Interviewer: The target is Allophanate hydrolase C-terminal domain-containing protein.

Target sequence: MTDKPEKITVFICGSALRGQPDNQNLQDADFLGAAATAPIYRLHAVKDGWHPGIYEVETGGISIPGELYAMTPEQYEYLKDNEPPHMYPHAVQLGDGGTAIAFLYPKDLIDEYGWPDISTHGGWAAYKAATV

Starting minibinder: QSIPEIKAEAARHFRGLVEAVAAKIPARPGEATRQRLERIYHAGMRDMKKYAKRVIAEVRAATGSNSKRASIKLMDLLEDVAVQQFDEFGASQ

Co-folded model of the target and the binder:
Amino acid sequence: MTDKPEKITVFICGSALRGQPDNQNLQDADFLGAAATAPIYRLHAVKDGWHPGIYEVETGGISIPGELYAMTPEQYEYLKDNEPPHMYPHAVQLGDGGTAIAFLYPKDLIDEYGWPDISTHGGWAAYKAATV
Amino acid sequence: QSIPEIKAEAARHFRGLVEAVAAKIPARPGEATRQRLERIYHAGMRDMKKYAKRVIAEVRAATGSNSKRASIKLMDLLEDVAVQQFDEFGASQ
């Protein structure tokens, strides 16, 4: 019989990555390893690069590199409370065929405001390293 | 309350937030000013969102509007005001 809380698998690909400004928002979540999405996403630099935005596309997607974590509901809610405005949780497809929860950004807002597409940089960490 | 008044009040609030958060987040050796500002920005995100949601609720009550698009636009406007305070704080360092 187990009495441990059910954990949520979360995919992190932006500012909460190891070496990025808000990694501490993950608290003591269990690091599961490096991962990447299936090649059906695009990555943009939102608000002059203050945070990323990703969304699913029907064609022309790329694989976004990131990290997987196992979180308690309490850890997950803390992370969610600290996400930028308009971010929303949604399942993402991983390159290995699995799924995880990630925080997506509305494509309609990206299109309206013209936030740059940075999908060719090889991920958020690579983008930030190239622009520091 | 008019949009310019909302922005001015938000700017004063976010200036105080930036200063309070920055006091807890000293620069690291070799850290660029932008990198430190990003740590401060993310550390203050929950408080920024809390204030912005309060402003949106007050505007909705005062106008009687439940427009989701208007609320999204106001949130984005308040976020821009916050970013401006972070930029001004960085320039003053």
């Amino acid at each position: 019989m187990t009495d441990k809380p059910e954990k949520i698998t979360v995919f992190i690909c932006g500012s909460a990555l190891r070496g990025q400004p808000d990694n501490q928002n993950l608290q003591d979540a269990d690091f599961l390893g490096a991962a990447a999405t299936a090649p059906i996403y695009r990555l943009h630099a939102v608000k002059d690069g203050w945070h990323p935005g990703i969304y699913e596309v029907e064609t022309g997607g790329i694989s976004i590199p990131g990290e997987l974590y196992a979180m308690t509901p309490e850890q997950y809610e803390y992370l969610k409370d600290n996400e930028p405005p308009h971010m929303y949780p949604h399942a993402v497809q991983l390159g290995d065929g699995g799924t995880a929860i990630a925080f997506l950004y509305p494509k309609d807002l990206i299109d309206e405001y013209g936030w740059p597409d940075i999908s060719t940089h090889g991920g958020w960490a690579a983008y930030k390293a190239a622009t520091v | 309350q008019s949009i310019p008044e909302i922005k001015a009040e938000a700017a004063r609030h976010f200036r105080g937030l930036v200063e309070a958060v920055a006091a807890k987040i000293p620069a690291r050796p070799g850290e660029a000013t932008r990198q430190r500002l990003e740590r401060i920005y993310h550390a203050g995100m929950r408080d920024m969102k809390k204030y912005a949601k309060r402003v949106i609720a007050e505007v909705r009550a005062a106008t009687g509007s439940n427009s989701k698009r208007a609320s999204i636009k106001l949130m984005d406007l308040l976020e821009d005001v916050a970013v401006q305070q972070f930029d001004e704080f960085g320039a003053s360092q």

All structures and effects here are computed predictions, not measurements.

The first variant changes the binder by L to M at position 37 and K to H at position 49. What happens?

Designer: L37 rests against target W50, while K49 touches target P85 and hydrogen-bonds to the backbone of D81 and E83. The variant is predicted to bind far more weakly, with no reliable placement, so the start remains the best design so far. Histidine may be too short to reach that backbone, though either mutation could be responsible.

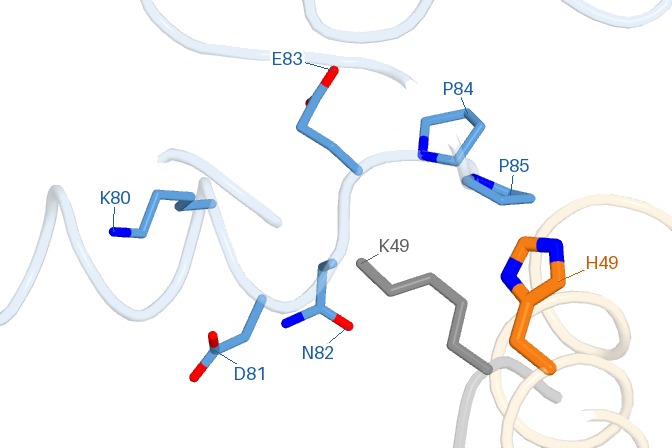
K to H at position 49 near target D81, E83 and P85, with the old side chain gray, the new one orange and target residues blue. The close-ups each come from a single predicted structure, whose polar contacts are dashed; the text counts only contacts that most of the models share.

Interviewer: What about H to L at position 42 with M to I at position 45?

Designer: H42 touches target S15 and hydrogen-bonds to D22 and the W50 backbone; M45 lies against target N82, P84 and P85. The predicted loss is large. No dependable pose emerges, so a poor fit of the branched replacements is only a guess.

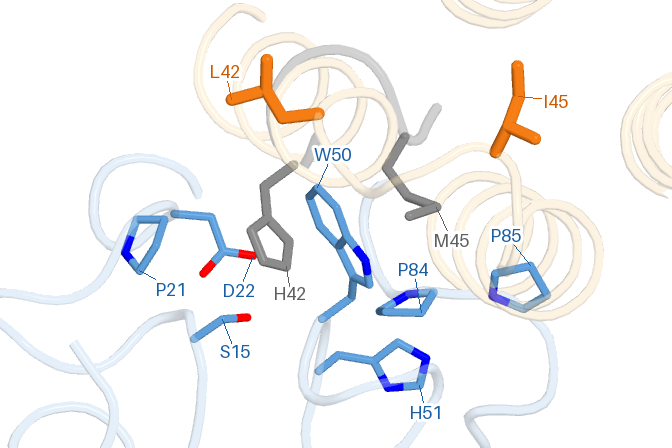
H to L at position 42 and M to I at position 45, overlaid on the earlier pose near target D22 and P84.

Interviewer: And H to F at position 42 with I to E at position 72?

Designer: H42 makes those same hydrogen bonds, and I72 touches target H86. Predicted binding is essentially unchanged, so neither mutation is kept. F42 gives up the bonds but meets target S15, P21, D22 and P84, and E72 still touches H86. Wider packing may offset the missing bonds, including one from binder K73 to target Y113.

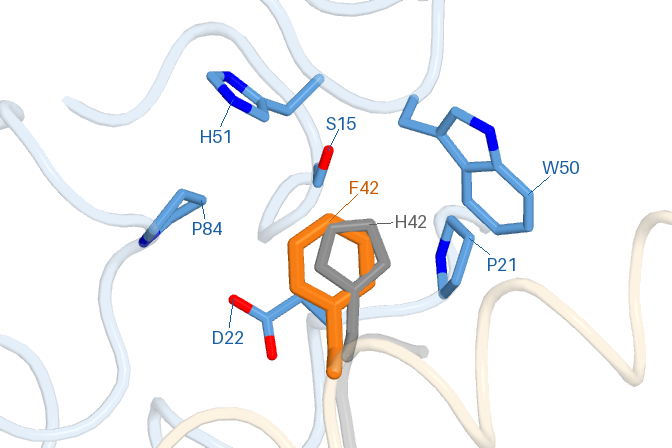
H to F at position 42 among target S15, P21, D22 and P84.

Interviewer: How do R to L at position 34 and M to Y at position 75 fare?

Designer: R34 touches target W50 and hydrogen-bonds to the D48 backbone; M75 meets target P85 and H86. This variant greatly underperforms in silico and has no clear pose. Leucine's side chain cannot donate that bond, and tyrosine might crowd the target loop.

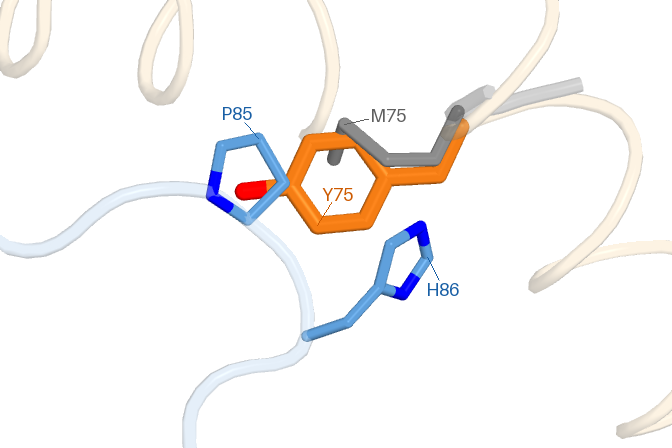
M to Y at position 75 beside target P85 and H86.

Interviewer: Take R to H at position 34 and L to E at position 37.

Designer: Both original residues contact target W50, with R34 also bonding to target D48. The pair is predicted to diminish binding. H34 holds no lasting contact and E37 only grazes W50, suggesting that the tryptophan loses useful cover.

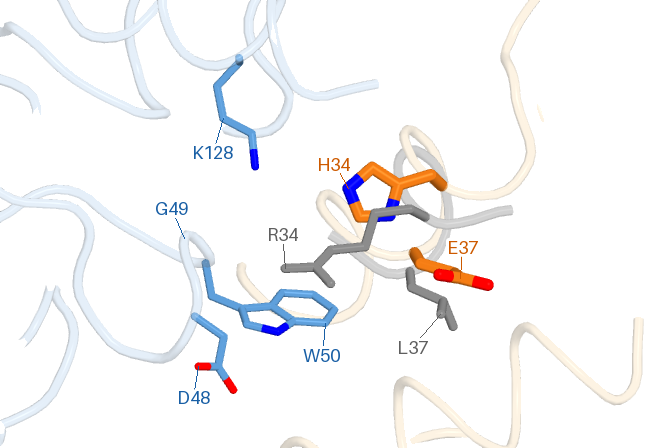
R to H at position 34 and L to E at position 37 near target D48 and W50.

Interviewer: What of R to Y at position 34 with K to I at position 49?

Designer: R34 and K49 both donate hydrogen bonds to the target backbone. There is a large predicted loss, and the binder's placement becomes uncertain. Replacing both long donors plausibly removes two anchors at once.

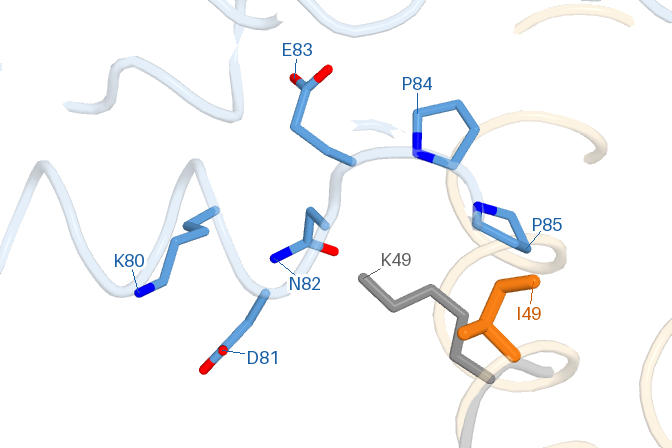
K to I at position 49, overlaid on the earlier pose near target D81, E83 and P85.

Interviewer: And M to Y at position 45 with R to D at position 69?

Designer: M45 sits against target N82, P84 and P85, and R69 forms a salt bridge with target E112. Predicted binding is much weaker, with no trustworthy pose. Aspartate could repel E112, and a rigid ring may not fit where methionine does.

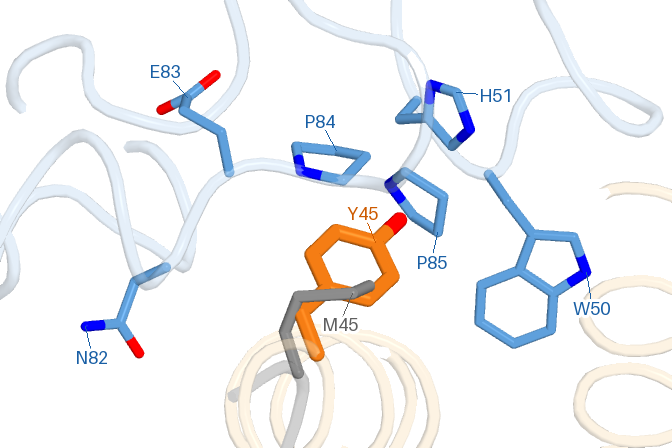
M to Y at position 45 beside target N82, P84 and P85.

Interviewer: What follows from R to I at position 46 and R to N at position 69?

Designer: R46 touches target D81, while R69 pairs with target E112. The variant underperforms in silico. I46 meets target N82, N69 has no stable partner, and binder K73 loses its bond to target Y113. Removing positive charges near acidic residues is a likely cost.

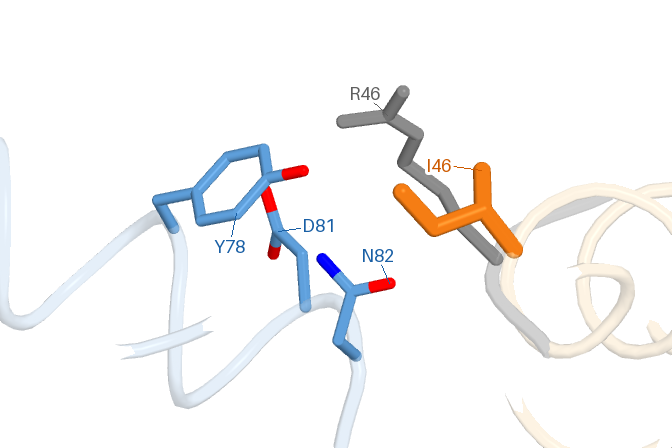
R to I at position 46 near target D81 and N82.

Interviewer: Consider R to M at position 34 and M to I at position 48.

Designer: R34 engages target D48 and W50, and M48 leans on target P85. The result is a predicted loss. M34 still reaches W50 but lacks the hydrogen bond, while I48 makes no consistent contact. Either missing interaction could matter.

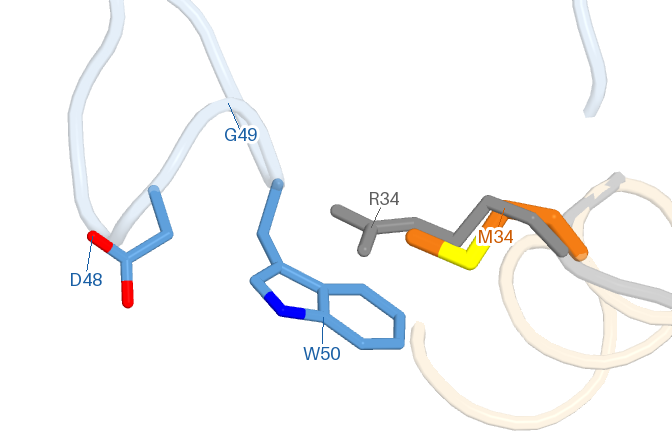
R to M at position 34 beside target D48, G49 and W50.

Interviewer: What about D to S at position 76 with V to I at position 83?

Designer: D76 touches target Y113 and holds target K47 through a salt bridge and a backbone hydrogen bond; V83 touches target W50. This variant is predicted to bind more tightly and becomes the best design so far, so both mutations carry forward. S76 keeps the backbone bond and adds hydrogen bonds to K47 and Y113, while I83 reaches both K47 and W50. Binder M45 gains contact with target E83, though binder K73 loses its Y113 bond. A compact polar group and extra hydrocarbon may fit better around K47, but their contributions cannot be separated.

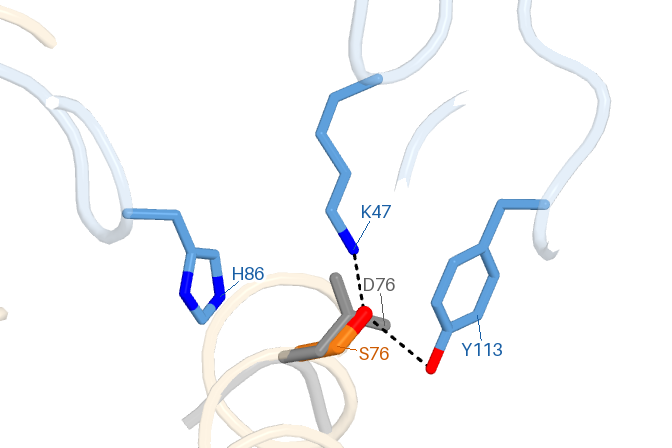
D to S at position 76 near target K47, H86 and Y113.

Interviewer: On that design, what do H to F at position 42 and F to L at position 86 do?

Designer: Here H42 touches target S15 and D22 without its earlier hydrogen bonds, and F86 contacts target W50. The pair is predicted to boost binding, and both join the best design so far. F42 adds target P21, H51 and P84 to the contacts, and L86 stays on W50. Binder K73 regains its bond to target Y113, while binder E79 loses its salt bridge to target K47. Phenylalanine may fill this site better, but its earlier pairing is neutral, so the accompanying mutations probably matter too.

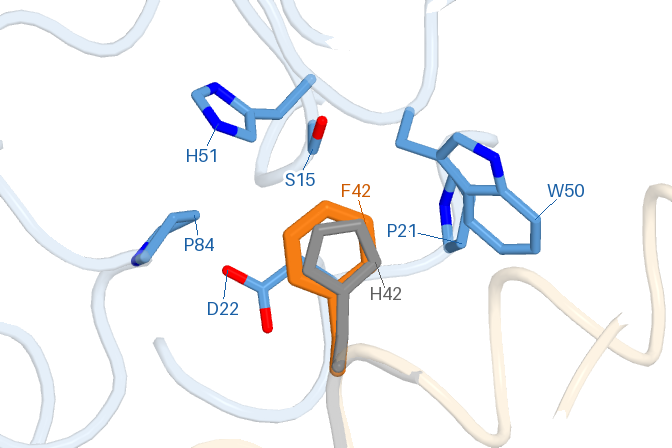
H to F at position 42 among target P21, D22, H51 and P84.

Interviewer: How about E to Y at position 38 and K to R at position 49?

Designer: E38 touches target P21 and W50 and forms a salt bridge with K128; K49 bonds to the target backbone at D81 and E83. The predicted loss is large, although Y38 hydrogen-bonds to K128 and R49 adds a bond to the target's K80 backbone. Elsewhere, binder R34 and L37 lose their holds on target D48 and W50, respectively, so the bulkier residues may displace their helix.

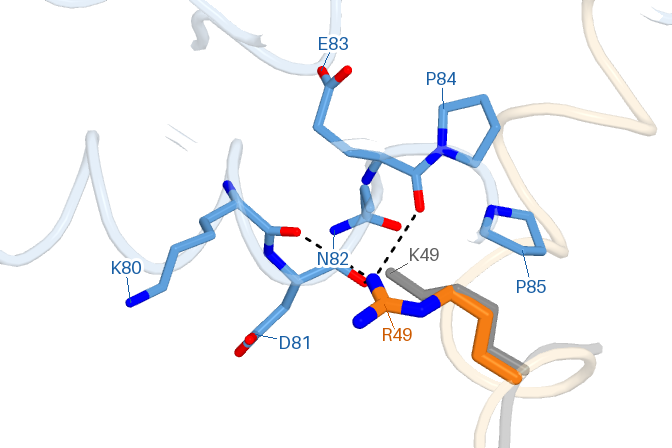
K to R at position 49 near target K80, D81 and E83.

Interviewer: And E to R at position 38 with R to D at position 39?

Designer: Both original residues touch target P21, and E38 pairs with target K128. The variant is predicted to bind more weakly. R38 puts a positive charge beside K128, and D39 only brushes P21. The same R34 and L37 interactions disappear, as does binder F42's contact with P21. Repulsion in place of a salt bridge probably contributes.

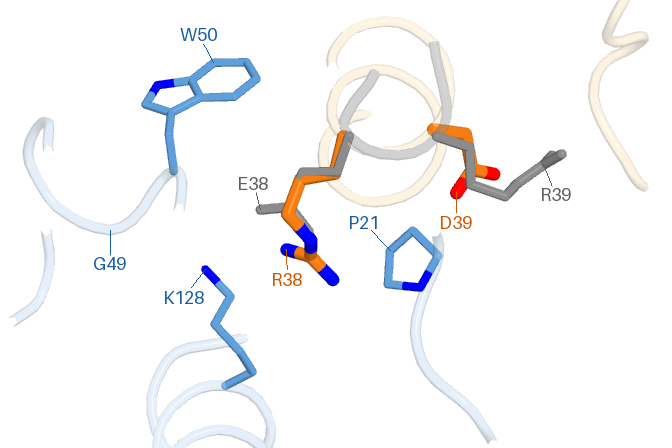
E to R at position 38 and R to D at position 39 near target P21, W50 and K128.

Interviewer: What happens with R to E at position 39 and K to G at position 49?

Designer: R39 rests on target P21, and K49 bonds to target D81 and E83. This variant underperforms heavily in silico, leaving no credible pose. Glycine has no side chain to make those bonds and may also loosen the binder helix.

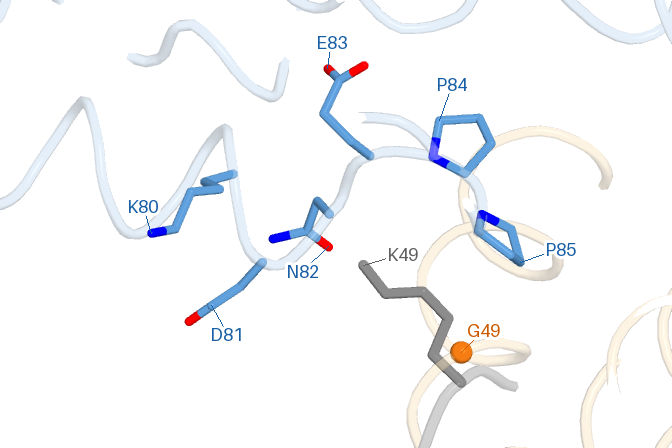
K to G at position 49, overlaid on the earlier pose near target D81, E83 and P85.

Interviewer: Take R to I at position 39 with E to Y at position 79.

Designer: R39 contacts target P21, and E79 lies against target K47 and P85. The mutations are predicted to diminish binding sharply. Both replacements keep those contacts, and Y79 even hydrogen-bonds to target H51. However, binder R34, L37 and R69 lose their respective links to target D48, W50 and E112. Accommodating the ring may shift the binder.

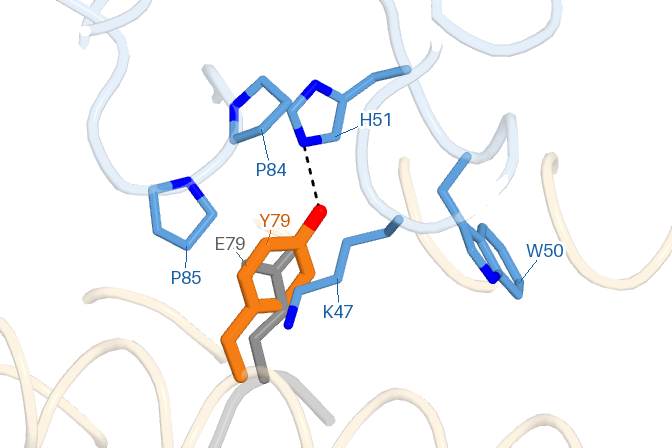
E to Y at position 79 among target K47, H51 and P85.

Interviewer: What of E to V at position 38 and Y to L at position 41?

Designer: E38 and Y41 both touch target W50, and E38 also meets target P21 and K128. Predicted binding is far weaker, and the pose is unresolved. Valine cannot form the salt bridge, and the shorter side chains may leave W50 exposed.

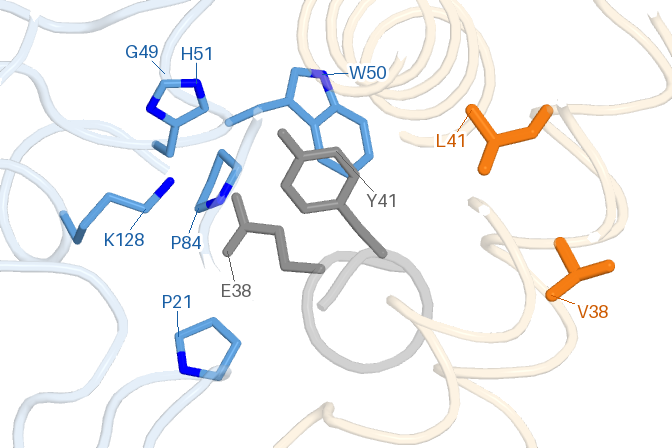
E to V at position 38 and Y to L at position 41, overlaid on the earlier pose near target W50 and K128.

Interviewer: And Y to W at position 41 with R to K at position 69?

Designer: Y41 sits against target W50, and R69 pairs with target E112. These conservative mutations bring a predicted loss. W41 retains its contact, but K69 finds no steady partner. Binder K73 loses its packing against target E112 and Y113 and its bond to Y113, although binder E79 recovers its salt bridge. Lysine may lack arginine's reach here.

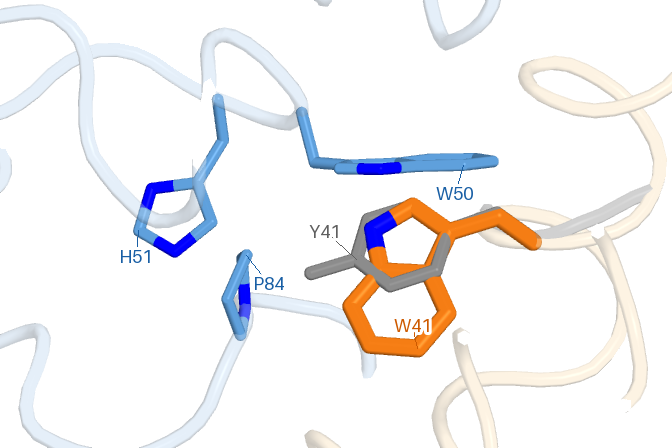
Y to W at position 41 beside target W50, H51 and P84.

Interviewer: What comes of R to I at position 34 with R to Y at position 39?

Designer: R34 bonds to the backbone of target D48 and lies against W50, while R39 touches target P21. The variant is predicted to bind much more weakly, and its placement is too uncertain to give contacts. Isoleucine's side chain cannot supply the hydrogen bond, a possible cost that fits the other replacements of R34, though the tyrosine may also contribute.

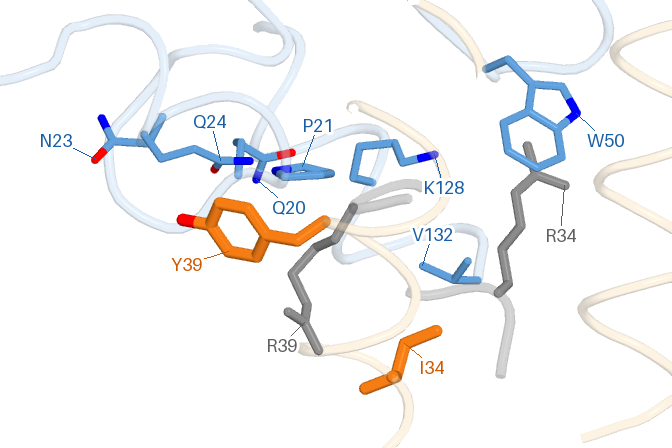
R to I at position 34 and R to Y at position 39, overlaid on the earlier pose near target P21, W50 and K128.

Interviewer: How do S to W at position 76 and L to I at position 86 fare?

Designer: S76 hydrogen-bonds to target K47 through both backbone and side chain, and L86 touches target W50. The variant underperforms in silico. I86 stays on W50, while W76 keeps only the backbone bond and spreads over target K47, Y113 and W115. Binder M45 gains contact with target P85 and binder E79 regains its salt bridge, but binder K73 loses its packing against target E112 and Y113 and its bond to Y113. Tryptophan may be crowding it out.

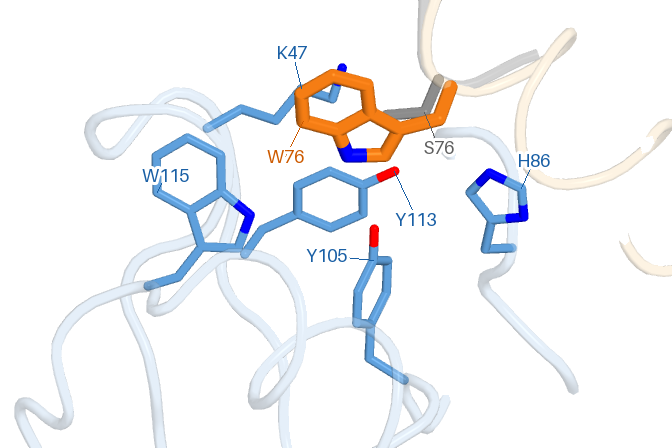
S to W at position 76 among target K47, Y113 and W115.

Interviewer: Which design ranks highest overall?

Designer: The one combining H to F at position 42, D to S at position 76, V to I at position 83 and F to L at position 86. It is predicted to bind far more tightly than the start, with a confidently modelled interface.

Final sequence: QSIPEIKAEAARHFRGLVEAVAAKIPARPGEATRQRLERIYFAGMRDMKKYAKRVIAEVRAATGSNSKRASIKLMSLLEDVAIQQLDEFGASQ

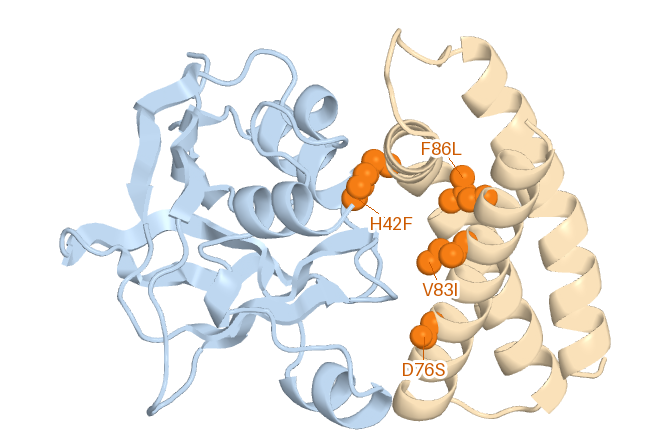
The whole final complex, with the target pale blue, the binder pale orange and the side chains that differ from the start as orange spheres.

Interviewer: What does this target want from a binder?

Designer: The predictions favor two helices that surround target W50, using binder L37, Y41, I83 and L86. Nearby, they favor a phenyl ring at position 42 against target P21, H51 and P84, and flexible methionines at 45, 48 and 75 along the target stretch from N82 to H86.

Around that core, the favored polar groups are binder R34 and K49 reaching the target backbone, E38 pairing with target K128, and R69 and K73 pairing with target E112. Target K47 is met by a small polar residue at binder position 76 and an acid at 80.

The predictions disfavor charge reversals at 38 and 69, and bulky rings at 45, 75, 76 and 79. Every replacement of R34, E38, R39, K49 or R69 comes with a predicted loss, even when the charge is kept. Because the mutations come in pairs, each single position's role remains an inference.